A patch of β-strands and short helix, rich in leucine and isoleucine, poses a problem of both shape and polarity: a binder has to cover the greasy side chains without stranding the charged groups and backbone atoms among them. The target here, a WYL domain-containing protein from Nitrospira sp., presents such a patch to a 75-residue helical minibinder. All structures and binding effects described here come from computation and are not experimental results.

Target sequence: MRYDSAARGRVTRREVDPYRLWYASGGLYLIGYCHLRKEPRMFAIERITSVTPTDRPYQIPLHFDFEAFVEDSLTVMRGPRIEVELIFEKRTAAWAKDRVWHPSQQLTRVPGGKLRMAMTIADSRELVGWILSFGSGVRVVRPNGLRVAVVEEADSILRRNSGSTL

Starting binder: NEEKREKFLKLIQEMAKQVERAIRSDKGMSITDLIQLLVEFFRIFRKAFGGDASEEAYREFQKALRLLIEAYNKQ

Backbone model:
Amino acid sequence: MRYDSAARGRVTRREVDPYRLWYASGGLYLIGYCHLRKEPRMFAIERITSVTPTDRPYQIPLHFDFEAFVEDSLTVMRGPRIEVELIFEKRTAAWAKDRVWHPSQQLTRVPGGKLRMAMTIADSRELVGWILSFGSGVRVVRPNGLRVAVVEEADSILRRNSGSTL
Amino acid sequence: NEEKREKFLKLIQEMAKQVERAIRSDKGMSITDLIQLLVEFFRIFRKAFGGDASEEAYREFQKALRLLIEAYNKQ
């Protein structure tokens, strides 16, 4: 099959021989042979924007170890699980307080109407993006690597939008 | 949110109809057909909920998709 996907605001096109659909870690994935990369890869279904069937015949390798492949792929894609500590400002604390964002979250009130959130979660681009959705209303206390990643992305956003001066 | 809940329920019902139709087919549903359906369901979900989707709504949508895949695997 041929498909288009969106990532970082651009669409890419791939020809893939589909092997199996796999539900893991709260996401739905396609495992298939990527003809561009010439190897099996894992594709997030939610990022696929269109699919066109092809008539290309293919075979799934007889002894393909799907569990091992998924484990390795998710480790690379998600990164290791990390212990995260966030402080939400008063304005954003009310919004954050009433939801379960992750099963491991622990919430503690902080003076000034602020909210502390601790959780154990994958170090991923999705995590960085979720933190940024609160804008300046959240601060990363730990780990330092996550704080740096958030700062770098915020700096990039600022640079791309500051070129329009006024 | 009542309108968004109705759209979500309609999406789930349509997914169930598609799975039932595929199971009853003599040829069954190919993996490519299922992938096309799933991509369309994600497109509909994003259109109906946009940036307002709660994590809870997204989780329920994902659970429904998992059930669809399980039904496909039983055919």

The binder meets the site with its second and third helices. Each mutant is made from the running best and compared with it, beginning with the starting binder. Mutations are always in the binder.

The first mutant is Q36→M, in helix 2, where the glutamine lies against target V51 and P53. The mutation is predicted to be neutral, and the running best stays as it is. Methionine keeps the same partners, which suggests that the glutamine's carbon chain already supplies the useful contact.

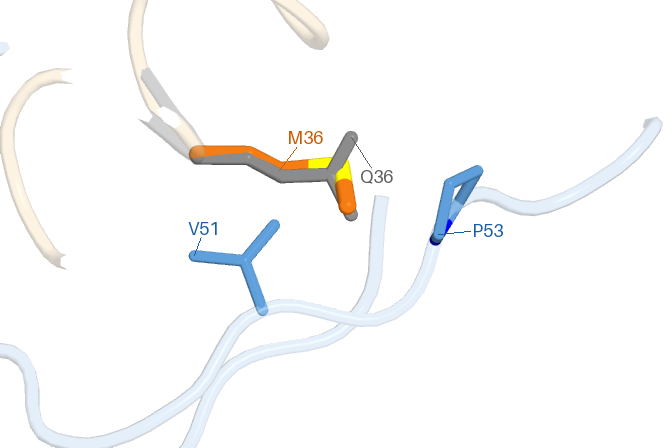
Q36→M beside target V51 and P53, with the old side chain in gray, the new one in orange and target residues in blue. Each close-up shows one of several predicted models, with close polar atoms joined by dashes; the description keeps to bonds found in a majority of the models.

Next comes E3→A + F42→Y + Q62→R. Binder E3, in helix 1, has no lasting contact with the target; F42, in helix 2, rests on target I45 and E46; and Q62, in helix 3, hydrogen-bonds to the backbone of target G26. Predicted affinity is essentially unchanged, so the mutations are not kept. A3 stays clear of the target and Y42 keeps the phenylalanine's partners. R62 gives up G26, lies against target Y23 and V148, and forms a salt bridge with target E152, while binder Y58 loses its hydrogen bond to target E46. Gains and losses may cancel.

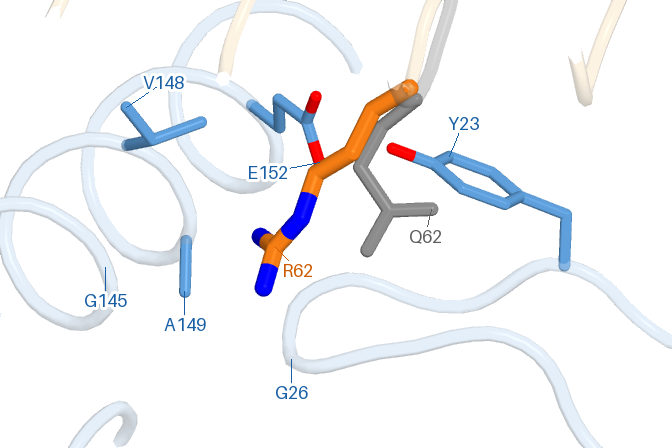
Q62→R near target Y23, G26, V148 and E152, with the old binder laid onto the new pose.

I35→V + V39→P + I69→D alters hydrophobic residues on both contact helices. In helix 2, I35 touches target M1, L21 and L30, and V39 touches target I48 and T49; in helix 3, I69 covers target L21 and L28. This mutant is predicted to bind much more weakly and is discarded. It cannot be placed reliably on the target. Valine offers less surface, proline disrupts helical hydrogen bonding, and aspartate brings charge to a leucine patch, so any of them could be responsible.

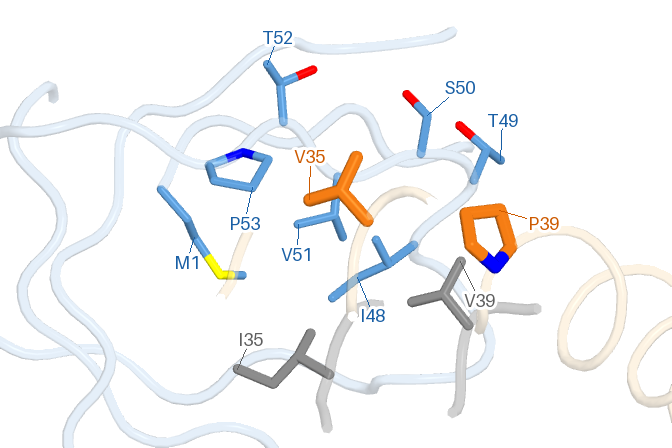
I35→V and V39→P near target M1, I48, T49 and V51, with the mutant laid onto the earlier pose.

T32→I replaces a helix 2 threonine that sits against target M1 and P53. The predicted effect is negligible, and the threonine stays. Isoleucine, also β-branched, touches the same residues, so the hydroxyl appears dispensable.

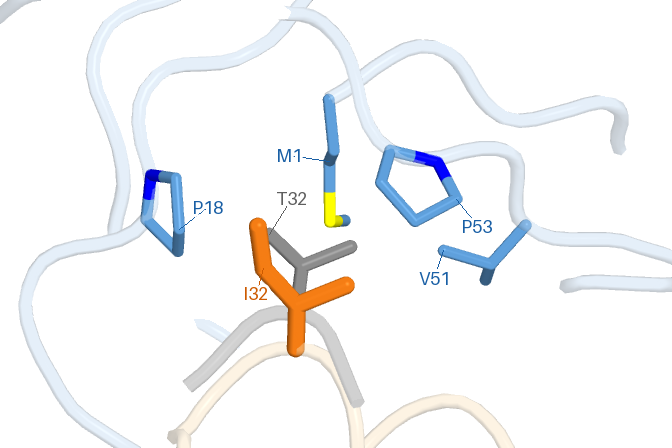
T32→I with target M1, P18, V51 and P53.

T32→F puts an aromatic ring at that same contact with target M1 and P53. Again predicted affinity hardly moves, and nothing is carried forward. The ring touches M1 alone, and binder Q36 also loses P53. The position seems open enough to accept bulk without profiting from it.

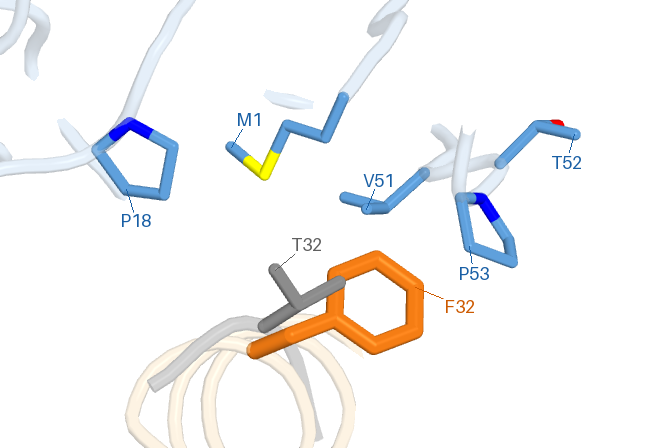
T32→F with target M1, V51 and P53.

In R46→M, the binder's helix 2 gives up an arginine that hydrogen-bonds to the backbone of target E46. Predicted affinity decreases sharply, and the arginine is retained. The modelled complex no longer has a well-defined arrangement. Methionine is similarly long and flexible but has no charge and cannot donate a hydrogen bond, so the guanidinium group probably helps anchor this end of the helix. Because the mutation stands alone, the loss can be assigned to this position.

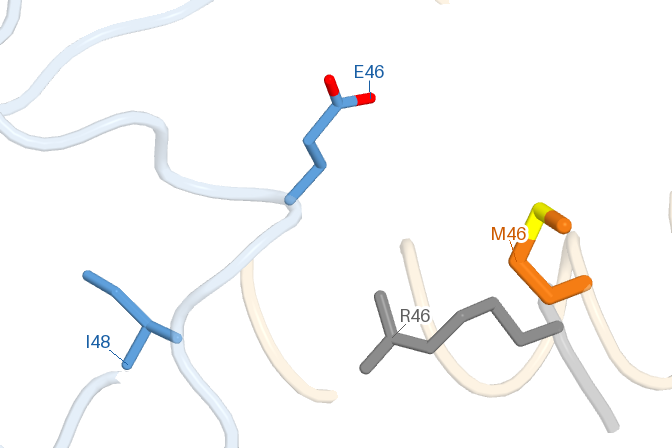
R46→M near target E46 and I48.

Y58→K changes the helix 3 tyrosine of the binder that also hydrogen-bonds to target E46. The mutant is predicted to bind about as tightly as the running best and does not replace it. Lysine makes no persistent contact, although its charge would suit a glutamate. The tyrosine's bond thus appears expendable: hydrogen bonds to the same target residue can differ greatly in value.

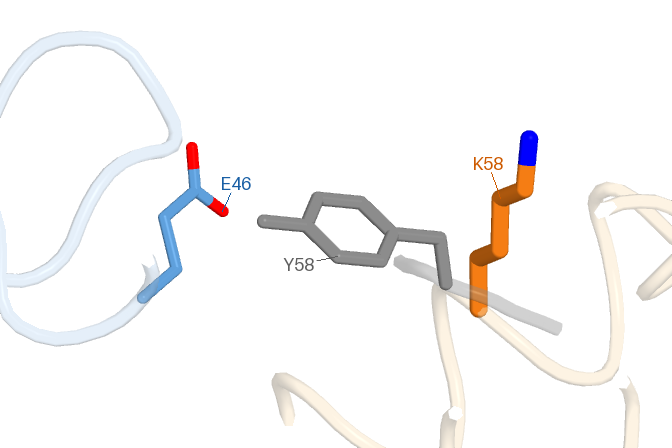
Y58→K near target E46.

Q36→L returns to the glutamine on target V51 and P53. The mutation is predicted to be neutral and is set aside. Leucine keeps both partners; meanwhile binder I35 picks up target P18 and binder V39 loses target T49. This looks like a small resettling with no net benefit.

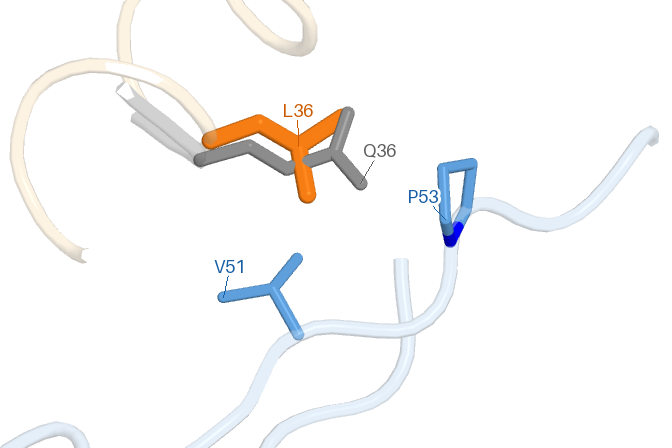
Q36→L with target V51 and P53.

N1→G + F42→Y + A71→V combines a change at F42, which rests on target I45 and E46, with changes at the binder's N-terminus and in helix 3 that involve no regular target contact. There is no appreciable predicted effect, so the running best stands. G1 and V71 remain out of contact, and Y42 has the same neighbours as phenylalanine. The added hydroxyl seems to be tolerated.

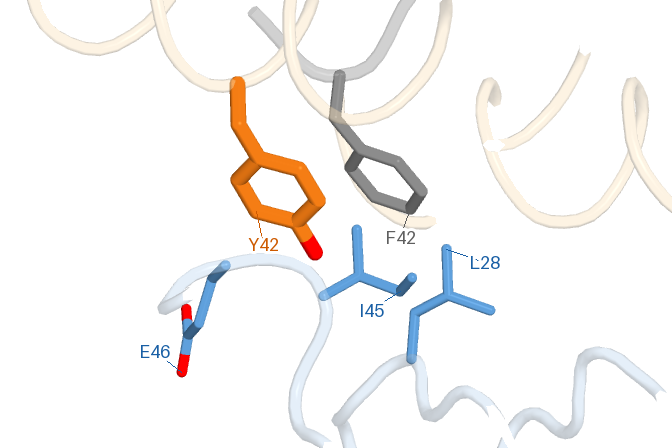
F42→Y with target L28, I45 and E46.

In T32→M + I35→W + R66→A, the original residues touch target M1 and P53 (T32), M1, L21 and L30 (I35), and Y23 (R66, in helix 3). The combination is predicted to be strongly deleterious and is dropped. No trustworthy bound structure emerges. Tryptophan may be too large for the space around position 35, but alanine also removes the side chain that lay on Y23, and the contributions cannot be separated.

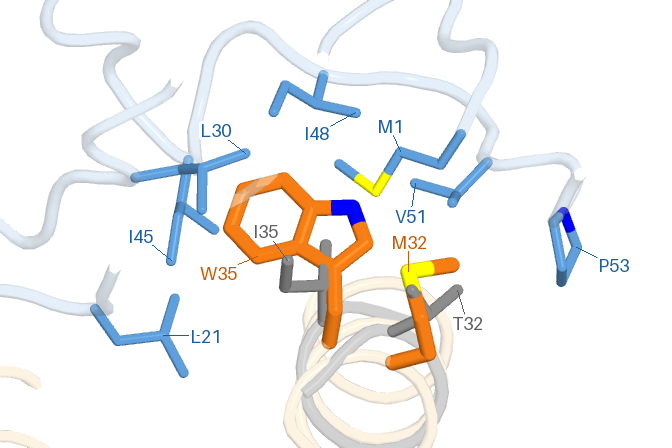
I35→W and T32→M near target M1, L21, L30, V51 and P53.

R59→Q removes a positive charge from a helix 3 position with no sustained target contact. Predicted affinity stays level, and the mutation is not adopted. Glutamine does not engage the target either, consistent with a position that contributes little.

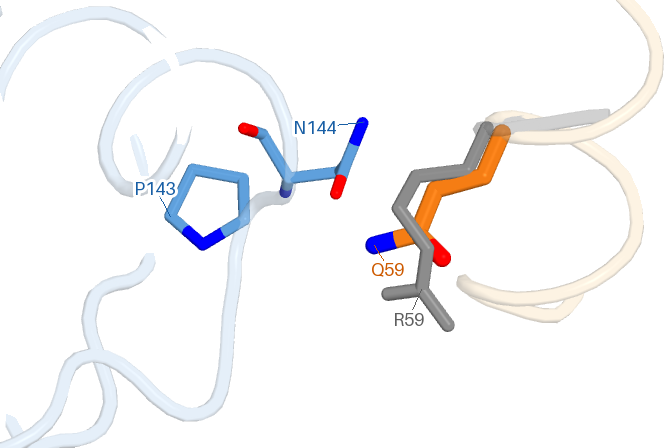
R59→Q near target P143 and N144, with the old binder laid onto the new pose.

I35→F + Q36→T + F42→Y works along helix 2, where I35 meets target M1, L21 and L30, Q36 meets V51 and P53, and F42 meets I45 and E46. The predicted effect is negative, and the running best is unchanged. F35 keeps the isoleucine's partners and adds target I45, I48 and V51, while Y42 adds target L28. T36, however, only grazes V51, and binder V39 shifts from target T49 to V51. The ring may crowd the interface, or threonine may be too short to cover its patch. Either way, touching more residues does not guarantee a better fit.

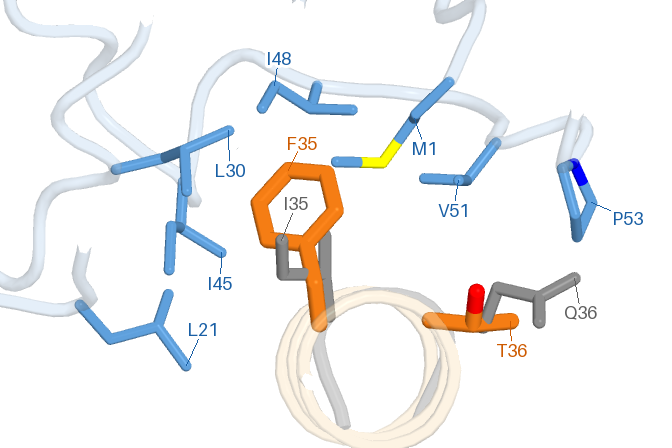
I35→F and Q36→T with target M1, L21, L30, I45, I48, V51 and P53.

F42→M + R46→Q + Q62→D replaces the binder's ring on target I45 and E46, along with its hydrogen bonds to the backbones of target E46 (from R46) and G26 (from Q62). Predicted affinity decreases greatly, and all three mutations are rejected. The binder's placement becomes uncertain. Losing the arginine could be enough, given the result of R46→M, although the missing ring and the new negative charge may also contribute.

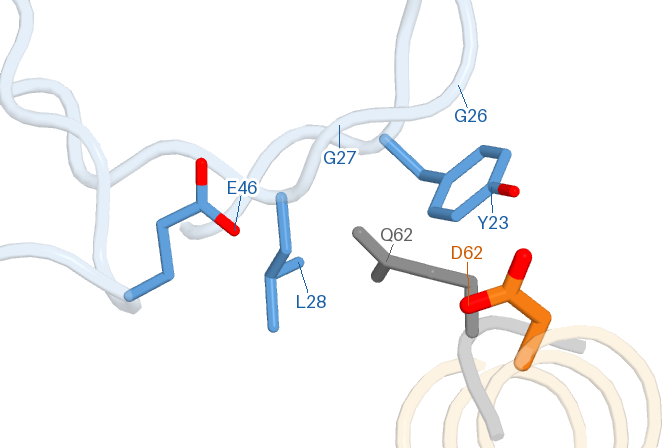
Q62→D near target Y23, G26, L28 and E46, with the mutant laid onto the earlier pose.

Q36→E introduces a negative charge where glutamine touches target V51 and P53. This is predicted to be neutral, and glutamine remains. Glutamate keeps both contacts. Since amide, acid and nonpolar side chains behave alike here, the part near the backbone probably does the packing while the tip can reach water.

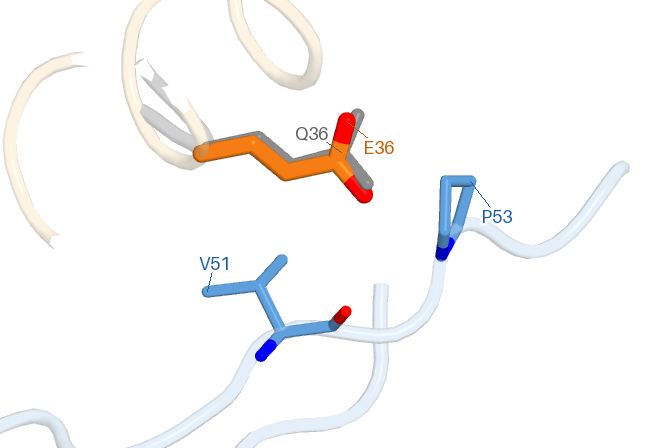
Q36→E with target V51 and P53.

With T32→L, the threonine on target M1 and P53 becomes a larger, γ-branched residue. The mutant is predicted to bind neither more tightly nor more weakly, so it is not taken up. Like phenylalanine, leucine touches M1 but not P53, further suggesting that contact with P53 from this position matters little.

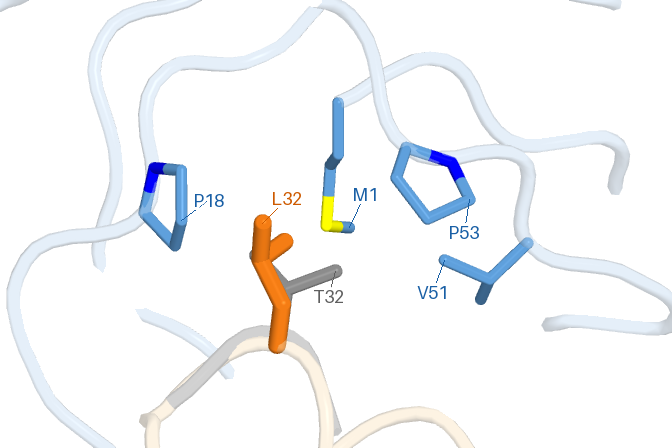
T32→L with target M1, P18, V51 and P53.

L38→M alters a helix 2 leucine lying on target L21 and L28. Predicted affinity is about the same, and leucine stays in the running best. Methionine holds L28 but lets go of L21, and binder I35 gains target P18. A flexible nonpolar residue apparently serves about as well as the branched one.

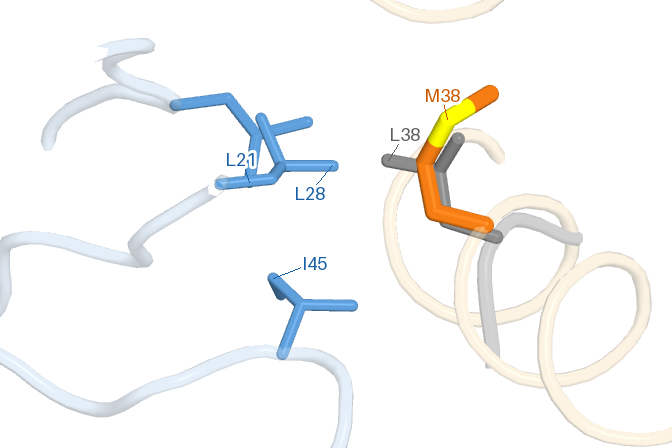
L38→M with target L21, L28 and I45.

I35→L + Q36→M + F42→Y replaces the helix 2 residues that touch target M1, L21 and L30 (I35), V51 and P53 (Q36), and I45 and E46 (F42). This mutant is predicted to bind more tightly and becomes the running best, carrying all three mutations forward. L35 keeps M1 but trades L21 and L30 for target I45, I48 and V51. M36 retains the glutamine's partners, and Y42 adds target L28. Nearby, binder L38 moves from target L21 and L28 to I45, and binder I31 gains L21.

The helix seems to settle into a better fit across the hydrophobic patch. Q36→M alone is predicted to be neutral, as are two of the other combinations containing F42→Y, so it is tempting to credit leucine. But I35→L is never tested alone, and the gain may depend on its companions.

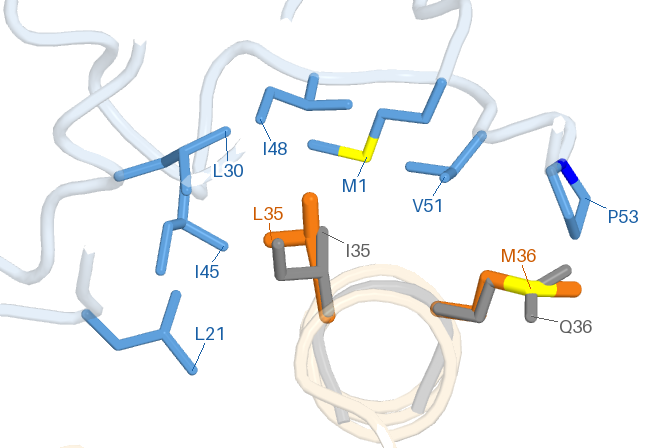
I35→L and Q36→M with target M1, L21, L30, I45, I48, V51 and P53.

A64→T, made on this new running best, changes a helix 3 alanine that has no stable contact with the target. The mutation is predicted to be beneficial and is kept. Threonine does not touch the target consistently either, so its contacts do not explain the gain. An indirect effect on how the binder's helices sit together is possible but unproven.

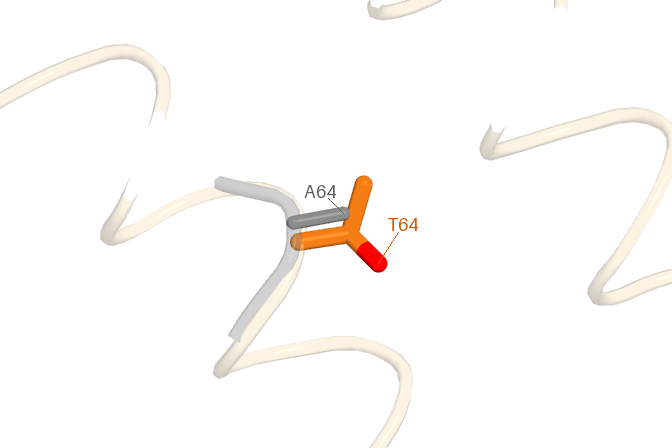
A64→T, with no target residue close enough to be drawn.

The best design overall is therefore the starting binder with I35→L + Q36→M + F42→Y + A64→T. It is predicted to bind much more tightly than the start, and its interface is modelled with confidence. In that model, binder N73 hydrogen-bonds to the backbone of target L21, and the original bond from binder Q62 to target G26 is absent.

Final binder: NEEKREKFLKLIQEMAKQVERAIRSDKGMSITDLLMLLVEFYRIFRKAFGGDASEEAYREFQKTLRLLIEAYNKQ

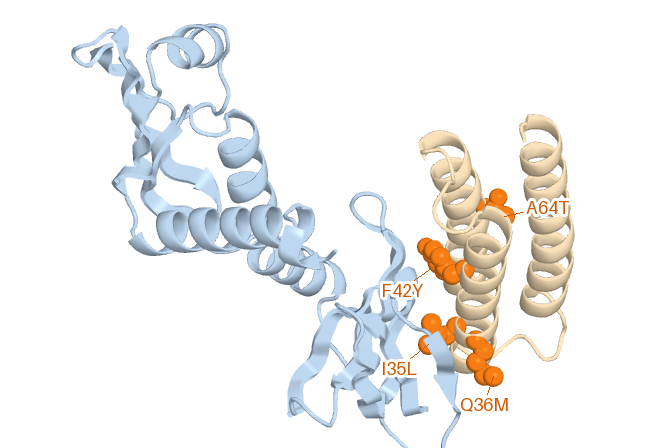
The final complex, with the target in pale blue, the binder in pale orange and the side chains that differ from the start as orange spheres.

For this target, the predictions favor a continuous nonpolar face with a polar anchor at one end. On binder helix 2, I31 and L34 cover target L21, L35 fits among target M1, I45 and V51, L38 meets I45, and V39 lies on I48 and T49. An aromatic ring at binder position 42, tyrosine in the best design, spans target L28, I45 and E46. From helix 3, L65 and I69 add aliphatic cover over the target's leucines, and R66 lies on target Y23. The clearest single requirement is arginine at binder position 46, hydrogen-bonded to the backbone of target E46.

The predictions leave more freedom at binder positions 32, 58 and 59, and at 36, where medium to long side chains of varied polarity are tolerated. Threonine is favored at 64 for reasons that remain unclear. The main thing to avoid is replacing R46. With less certainty, because these changes appear only in combinations, the predictions also argue against aromatic bulk at 35, proline within helix 2, and an acidic residue facing target L21 and L28.